Designing a minibinder against a Y-family DNA polymerase protein

A loop phenylalanine, flanked in sequence by lysines and an arginine, marks the binding site on our target, a DNA polymerase Y-family little finger domain-containing protein from a Chthoniobacterales bacterium.

Target sequence: MPEFMLDLPVRKLWGIGQVTEQKLETMAVHTCGELQRFSRMELTEHFGKFGLELYDQCRGIDERPVEPDRERKSLSTEETFSTDLETLEECEEKLPELFEELAAEVAQKAATRVITKIFVKLKFSDFNRTTVERAGLPLSLENLRILLAEGFARTGKNVRLLGVGVRFANVPTSEAQLNLL

The starting binder has 92 residues, forming one strand and three helices: SRRRIVEADDDFEEKYEAAEDIADNLARKLLRRFERYGFNDPIDDADIYSLFYNAFKEFMAEHDLDAYDRGELLALFMNAADDVIEIRRQRQ

Computed backbone of the complex, before any changes:
């Protein structure tokens, strides 16, 4: 068993969101070491069959392989809000931070890639979802705002999740690509 | 609130969207059930966790996904479970 797991915060495990973390906190569990003190039965009483997953994860039965070397076709950032947003203005207030995070991720992971589309994703209070996508527009806050307004107008329901993203052109696979590096 | 970065190739993007449809459909069914039965509903939080975890496991059994993608999809399903639990608490 990896010793680093004993002090690892539980929020670093896969599948632990805010509600699950709050429940663990009421059980005096903040680290994987503390989580390891519970039996499978105790965890299933609290978390059902997900408790079996937690039992394995906190013991370092991990599936943290190296990220596959695959051609990235899209990159996005999204946020699920603690309280659903009621107005377009509230959604617009959230957009700059999502945009800045997306732009930073593109610059870090995909600086040489050509963006062919931008998109905005909304999930509403009833868990219906829509994606507004547009080719030929550069990634900018103003262009995302236009798509957001279009998506928001598709229903009168509150917004639970807002996402922004890009799609990339295919990477050439020829030998000439290597000579340009 | 909860923030995520999602990266996908064409194959994973299609599988991610399919998984999200399953999770969102299950969430809608549970929310309609809670509106119908209120406090008389015997389903507790552990049952909700089990329903979403079972849906995740069924999806993984039907698709050829690597371990990296497994983690992303597990988070997708369990985030939906968290959302359903929180919505029910807010309505009570």

All structures and binding outcomes here are computed, and none is measured. Each variant carries edits to the binder and is compared with the template, the best design so far.

1. Should Ala80Ile be made, recognition of the target is predicted to improve. Alanine at this helix 3 position makes no steady contact, whereas isoleucine just reaches target Lys123 and Phe127. The larger hydrophobic side chain may help shelter that phenylalanine, although the contact is light. This variant becomes the template.

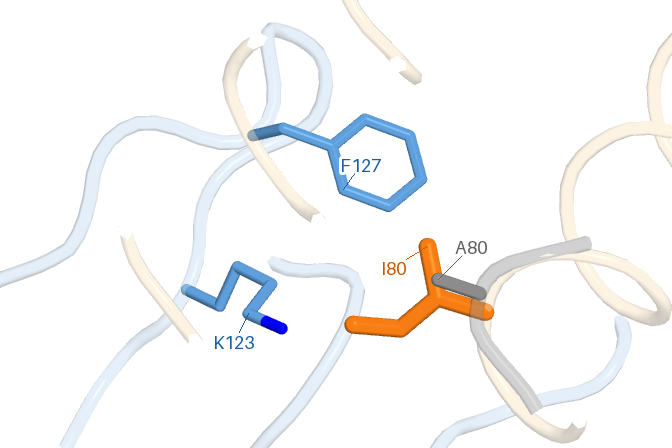
Ala80Ile, with the old side chain in gray, the new in orange, and target Lys123 and Phe127 in blue. Dashes in these pictures mark polar contacts in a single prediction; a bond that most other predictions lack is treated as absent in the text.

2. Following Arg70His, the modelled complex shows essentially unchanged binding. The helix 3 arginine forms salt bridges with target Glu53 and Asp62, while histidine rests against target Arg64 instead. Those bridges seem dispensable, and the template stays.

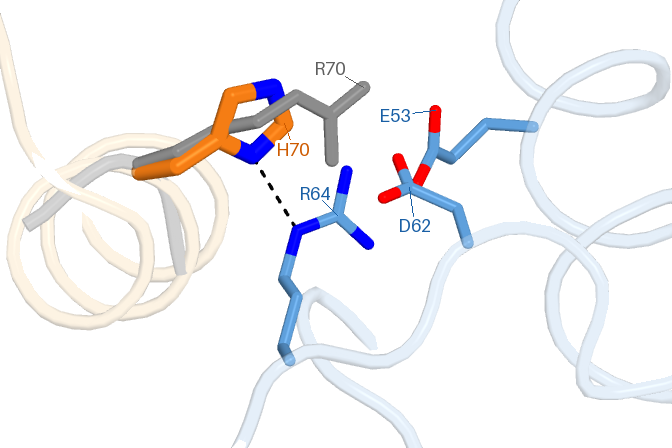
Arg70His with target Glu53, Asp62 and Arg64.

3. Glu17Asp, Ala18Glu and Asp82Glu together appear to have little effect on predicted binding. The first two, in helix 1, hardly engage the target. In helix 3, the longer Glu82 extends its hydrogen bonding along the target backbone from Gly17 to Thr20, yet brings no net benefit. None is kept.

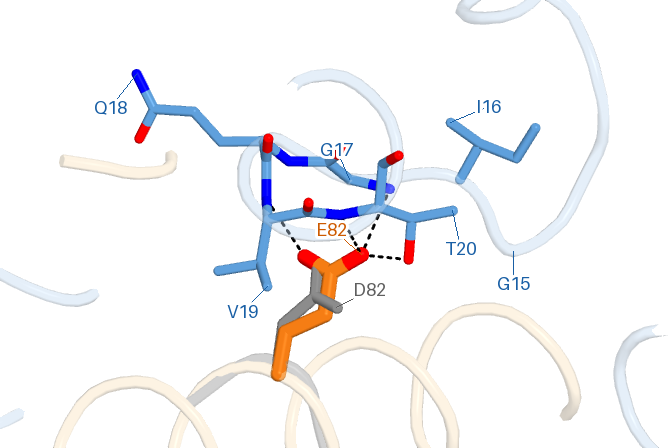
Asp82Glu beside the target stretch from Gly15 to Thr20.

4. Against the target, the Asp82Asn form is predicted to perform on a par with the template, which stays. Asparagine still lies against target Val19 and hydrogen-bonds to target Thr20, suggesting that a polar group serves here even without a charge.

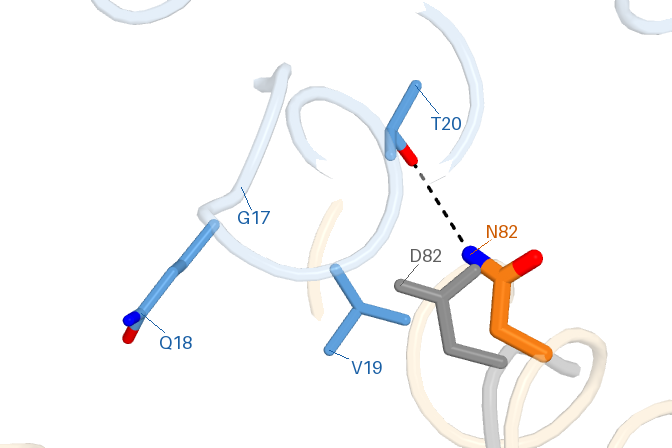
Asp82Asn with target Gly17, Gln18, Val19 and Thr20.

5. If Arg3Glu, Ala67Asp and Gln90Lys are made, binding is expected to be comparable. On the strand, Glu3 replaces salt bridges to target Glu79, Glu97 and Glu101 with like-charge encounters, while both helix 3 edits preserve their contacts. The contacts do not explain why this charge reversal is tolerated. The template is unchanged.

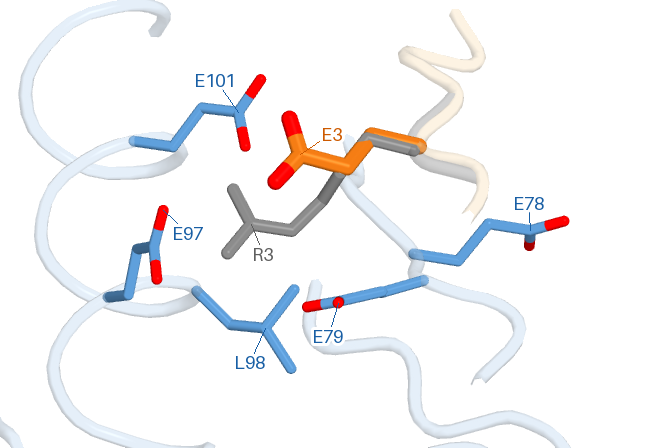
Arg3Glu with target Glu79, Glu97, Leu98 and Glu101.

6. Ile5Val, Val6Phe and Tyr68Glu likely leave complex formation unaffected in the model, although the binder shifts. Val5 meets target Glu101 and Glu105, and Phe6 keeps the backbone pairing with target Ser76. In helix 3, Glu68 gives up the tyrosine's packing against target Pro65, Glu67 and Pro68. The edits are set aside.

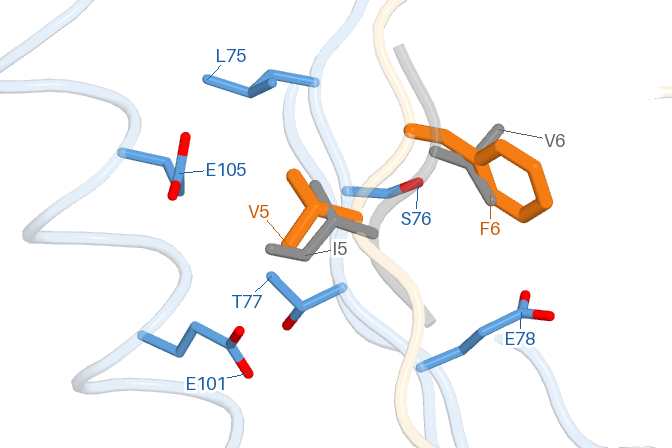
Ile5Val and Val6Phe near target Ser76, Glu101 and Glu105, with the old binder laid onto the new pose.

7. Should Asp66Met, Arg70Lys and Met78Tyr be made, predicted recognition will continue much as before. Loop residue 66 trades a salt bridge with target Arg70 for contact with target Pro68. In helix 3, Lys70 loses the arginine's bridges, and residue 78 moves from target Gly15 and Phe50 to Lys49 and Leu52. Gains may offset losses, and the template stands.

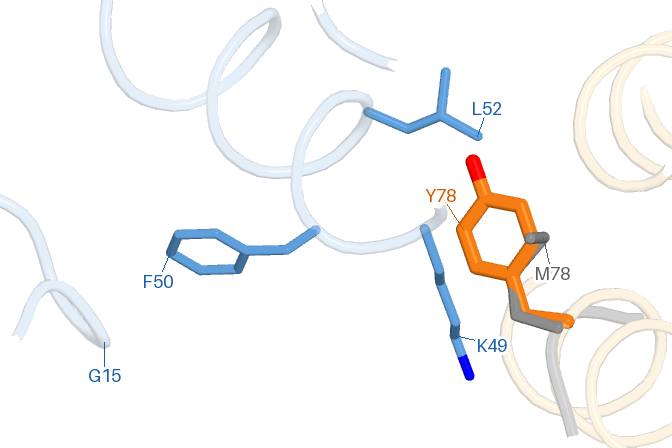
Met78Tyr with target Gly15, Lys49, Phe50 and Leu52.

8. Following Asp21Glu, Asp24Gln and Gly71Trp, the modelled complex shows impaired binding. In helix 1, Glu21 loses the bridge to target Arg129, and neutral Gln24 loses those to target Lys123 and Arg129. In helix 3, Trp71 gains packing around target Trp14. Lost charge pairing is a plausible cause, though the bulky tryptophan could contribute. The variant is dropped.

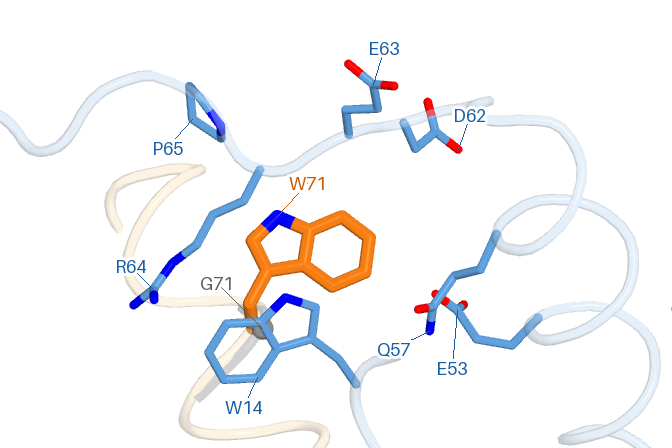
Gly71Trp with target Trp14, Gln57, Asp62 and Arg64.

9. Arg4His, Val6Leu and Glu17Asp appear to improve predicted binding. His4 and Leu6 retain the strand's backbone pairing with target Glu78 and Ser76, and His4 adds a backbone hydrogen bond to target Thr77. Asp17, like the glutamate before it, only grazes target Arg129. Nearby, binder Ile5 gains contact with target Glu101, and binder Glu13 with target Ser74. The strand may sit better, but no single edit can be credited. All three enter the template.

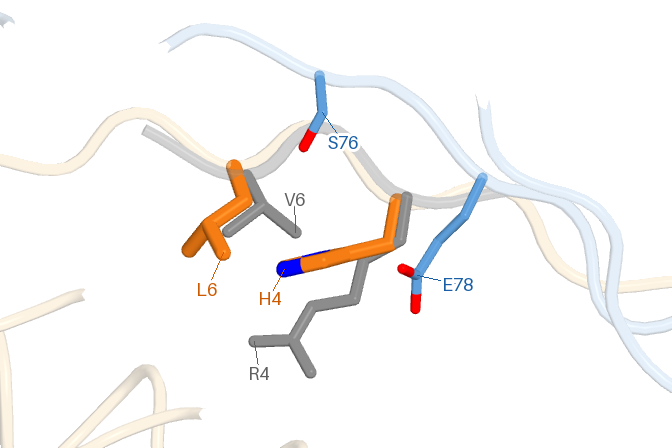
Arg4His and Val6Leu with target Ser76 and Glu78.

10. Against the target, the Phe12Leu form is predicted to perform worse than the template. The helix 1 phenylalanine has no steady target contact, whereas leucine reaches target Arg70. However, binder Ser1 and Glu7 lose packing against target Phe81 and Lys109, respectively. Perhaps the ring supports the binder's own fold and so positions the strand. Phe12 stays.

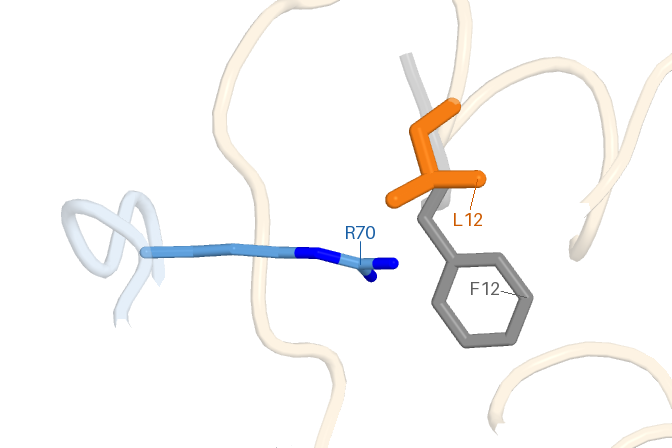
Phe12Leu beside target Arg70.

11. If Phe12Leu, Lys29Glu and Gly71Met are made, computed binding is likely to be poorer. Position 29 in helix 1 remains out of contact, and Met71 settles against target Trp14 and Pro65, but binder Ser1 loses its hold on target Glu79 and Phe81. Phe12Leu, unfavorable alone, is the leading suspect. None is carried forward.

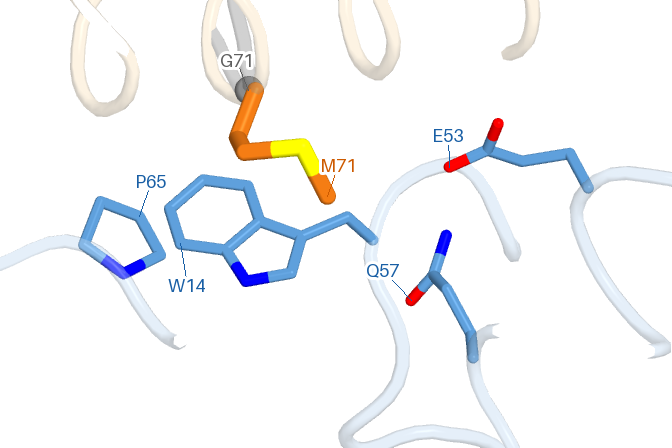
Gly71Met with target Trp14, Glu53, Gln57 and Pro65.

12. Arg2Tyr, Glu13Met and Gly71Met likely leave modelled complex formation unaffected. Tyr2 preserves the strand's hydrogen bonds and packing with target Thr80. In helix 1, Met13 forfeits a salt bridge to target Arg167 and a hydrogen bond to target Ser74, while Met71 again meets target Trp14 and Pro65. The template is retained.

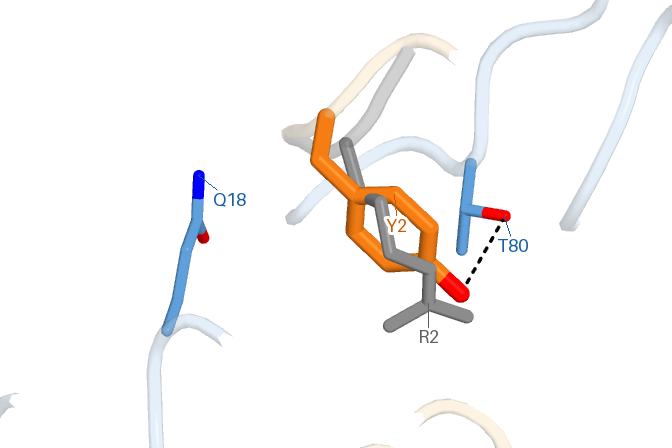
Arg2Tyr with target Gln18 and Thr80.

13. Should Glu7Val, Asp24Thr and Asp45Ile be made, recognition is predicted to deteriorate sharply. Each edit removes an acid paired with basic target residues: Glu7 on the strand with Arg72 and Lys109, Asp24 with Lys123 and Arg129, and Asp45 in helix 2 with Lys23. These losses probably explain the decline, though their shares are unknown. The variant is discarded.

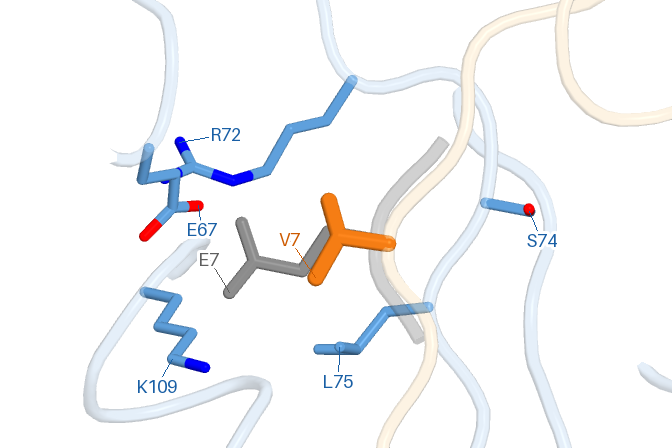
Glu7Val with target Arg72, Leu75 and Lys109.

14. Following Gly71Met alone, the computed complex shows about the same binding. Glycine only brushes target Trp14, and methionine lies against target Pro65, while binder Arg70 loses its bridge to target Glu53. The edit is not kept, but its neutrality strengthens the case against Phe12Leu in variant 11.

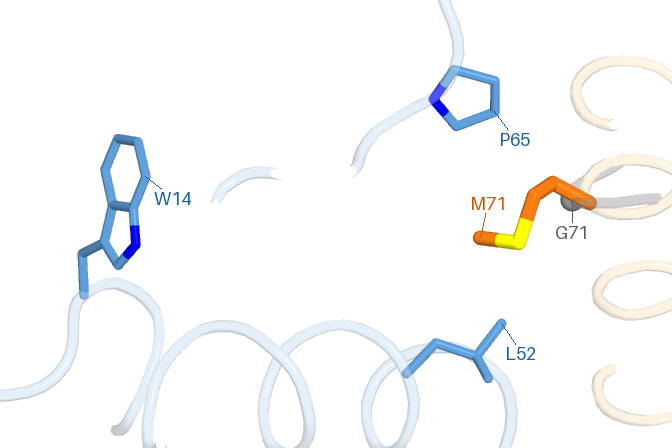
Gly71Met with target Trp14, Leu52 and Pro65.

15. Ala75Gly appears to have no appreciable effect on predicted binding. This helix 3 alanine skims target Trp14 and Gly15, and glycine skims only the latter, so the methyl group seems to contribute little. The template keeps alanine.

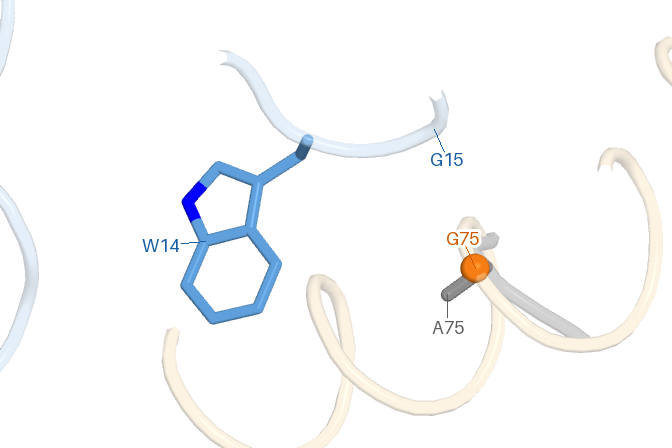
Ala75Gly beside target Trp14 and Gly15.

16. Against the target, the Tyr68Asp form is expected to perform about as well as the template, which stays. Packing against target Pro65, Glu67 and Pro68 disappears, and the binder shifts. As in variant 6, the ring seems to influence placement more than predicted strength.

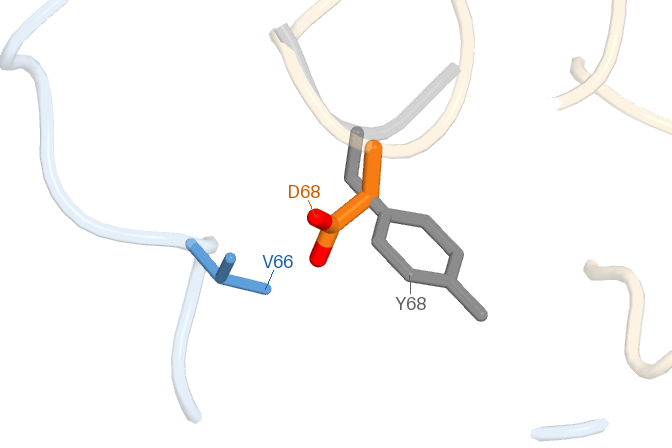
Tyr68Asp near target Val66, with the old binder laid onto the new pose.

17. If Arg3Ile, Asp24His and Ile87Thr are made, binding is predicted to be far poorer. Ile3 and His24 retain some packing but no salt bridges, and binder Arg2 loses its pairing with target Thr80. In helix 3, Thr87 hydrogen-bonds to target Arg160 but leaves target Phe127. Since variant 5 tolerates losing the Arg3 bridges, suspicion falls on Asp24, the loosened strand and the lost hydrophobic contact. None is adopted.

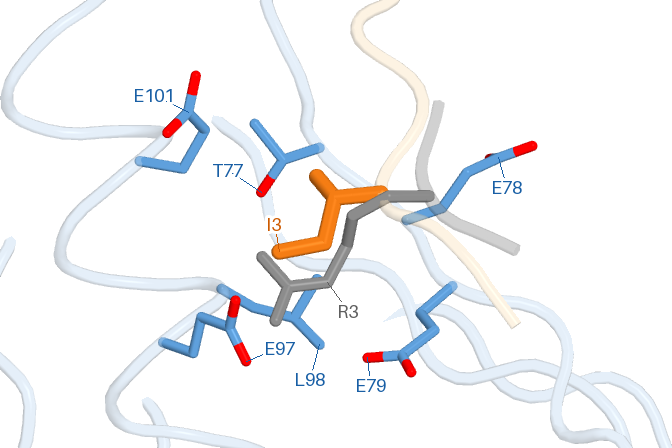
Arg3Ile with target Thr77, Glu79, Glu97, Leu98 and Glu101.

The best design overall is variant 9, carrying Arg4His, Val6Leu, Glu17Asp and Ala80Ile. It is predicted to bind better than the starting design, and its interface is modelled with confidence.

Final sequence: SRRHILEADDDFEEKYDAAEDIADNLARKLLRRFERYGFNDPIDDADIYSLFYNAFKEFMAEHDLDAYDRGELLALFMNIADDVIEIRRQRQ

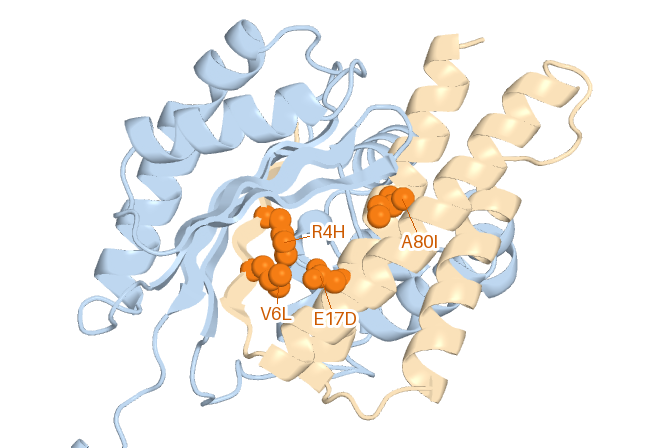
The final complex, with the target in pale blue, the binder in pale orange and side chains that differ from the start as orange spheres.

The predictions favor a binder whose strand pairs, through the backbone at positions 2, 4, 6 and 8, with the target strand from Lys73 to Thr80. Side chains at 2, 4 and 6 can vary, with His4 and Leu6 in the best combination. Around target Phe127, they favor hydrophobic side chains, with binder Ile80 joining Ala27, Leu31 and Ile87. They also favor acids facing the target's basic residues, notably binder Asp24, alongside Glu7, Glu20, Asp21 and Asp45. Every variant lacking Asp24 fares worse, although none changes it alone.

Binder position 82 accepts an acid or an amide, and positions 68, 70 and 75 tolerate the replacements tried. The changes to avoid are stripping acids from the basic patches and replacing binder Phe12 with leucine, while extra bulk at position 71 brings no predicted gain.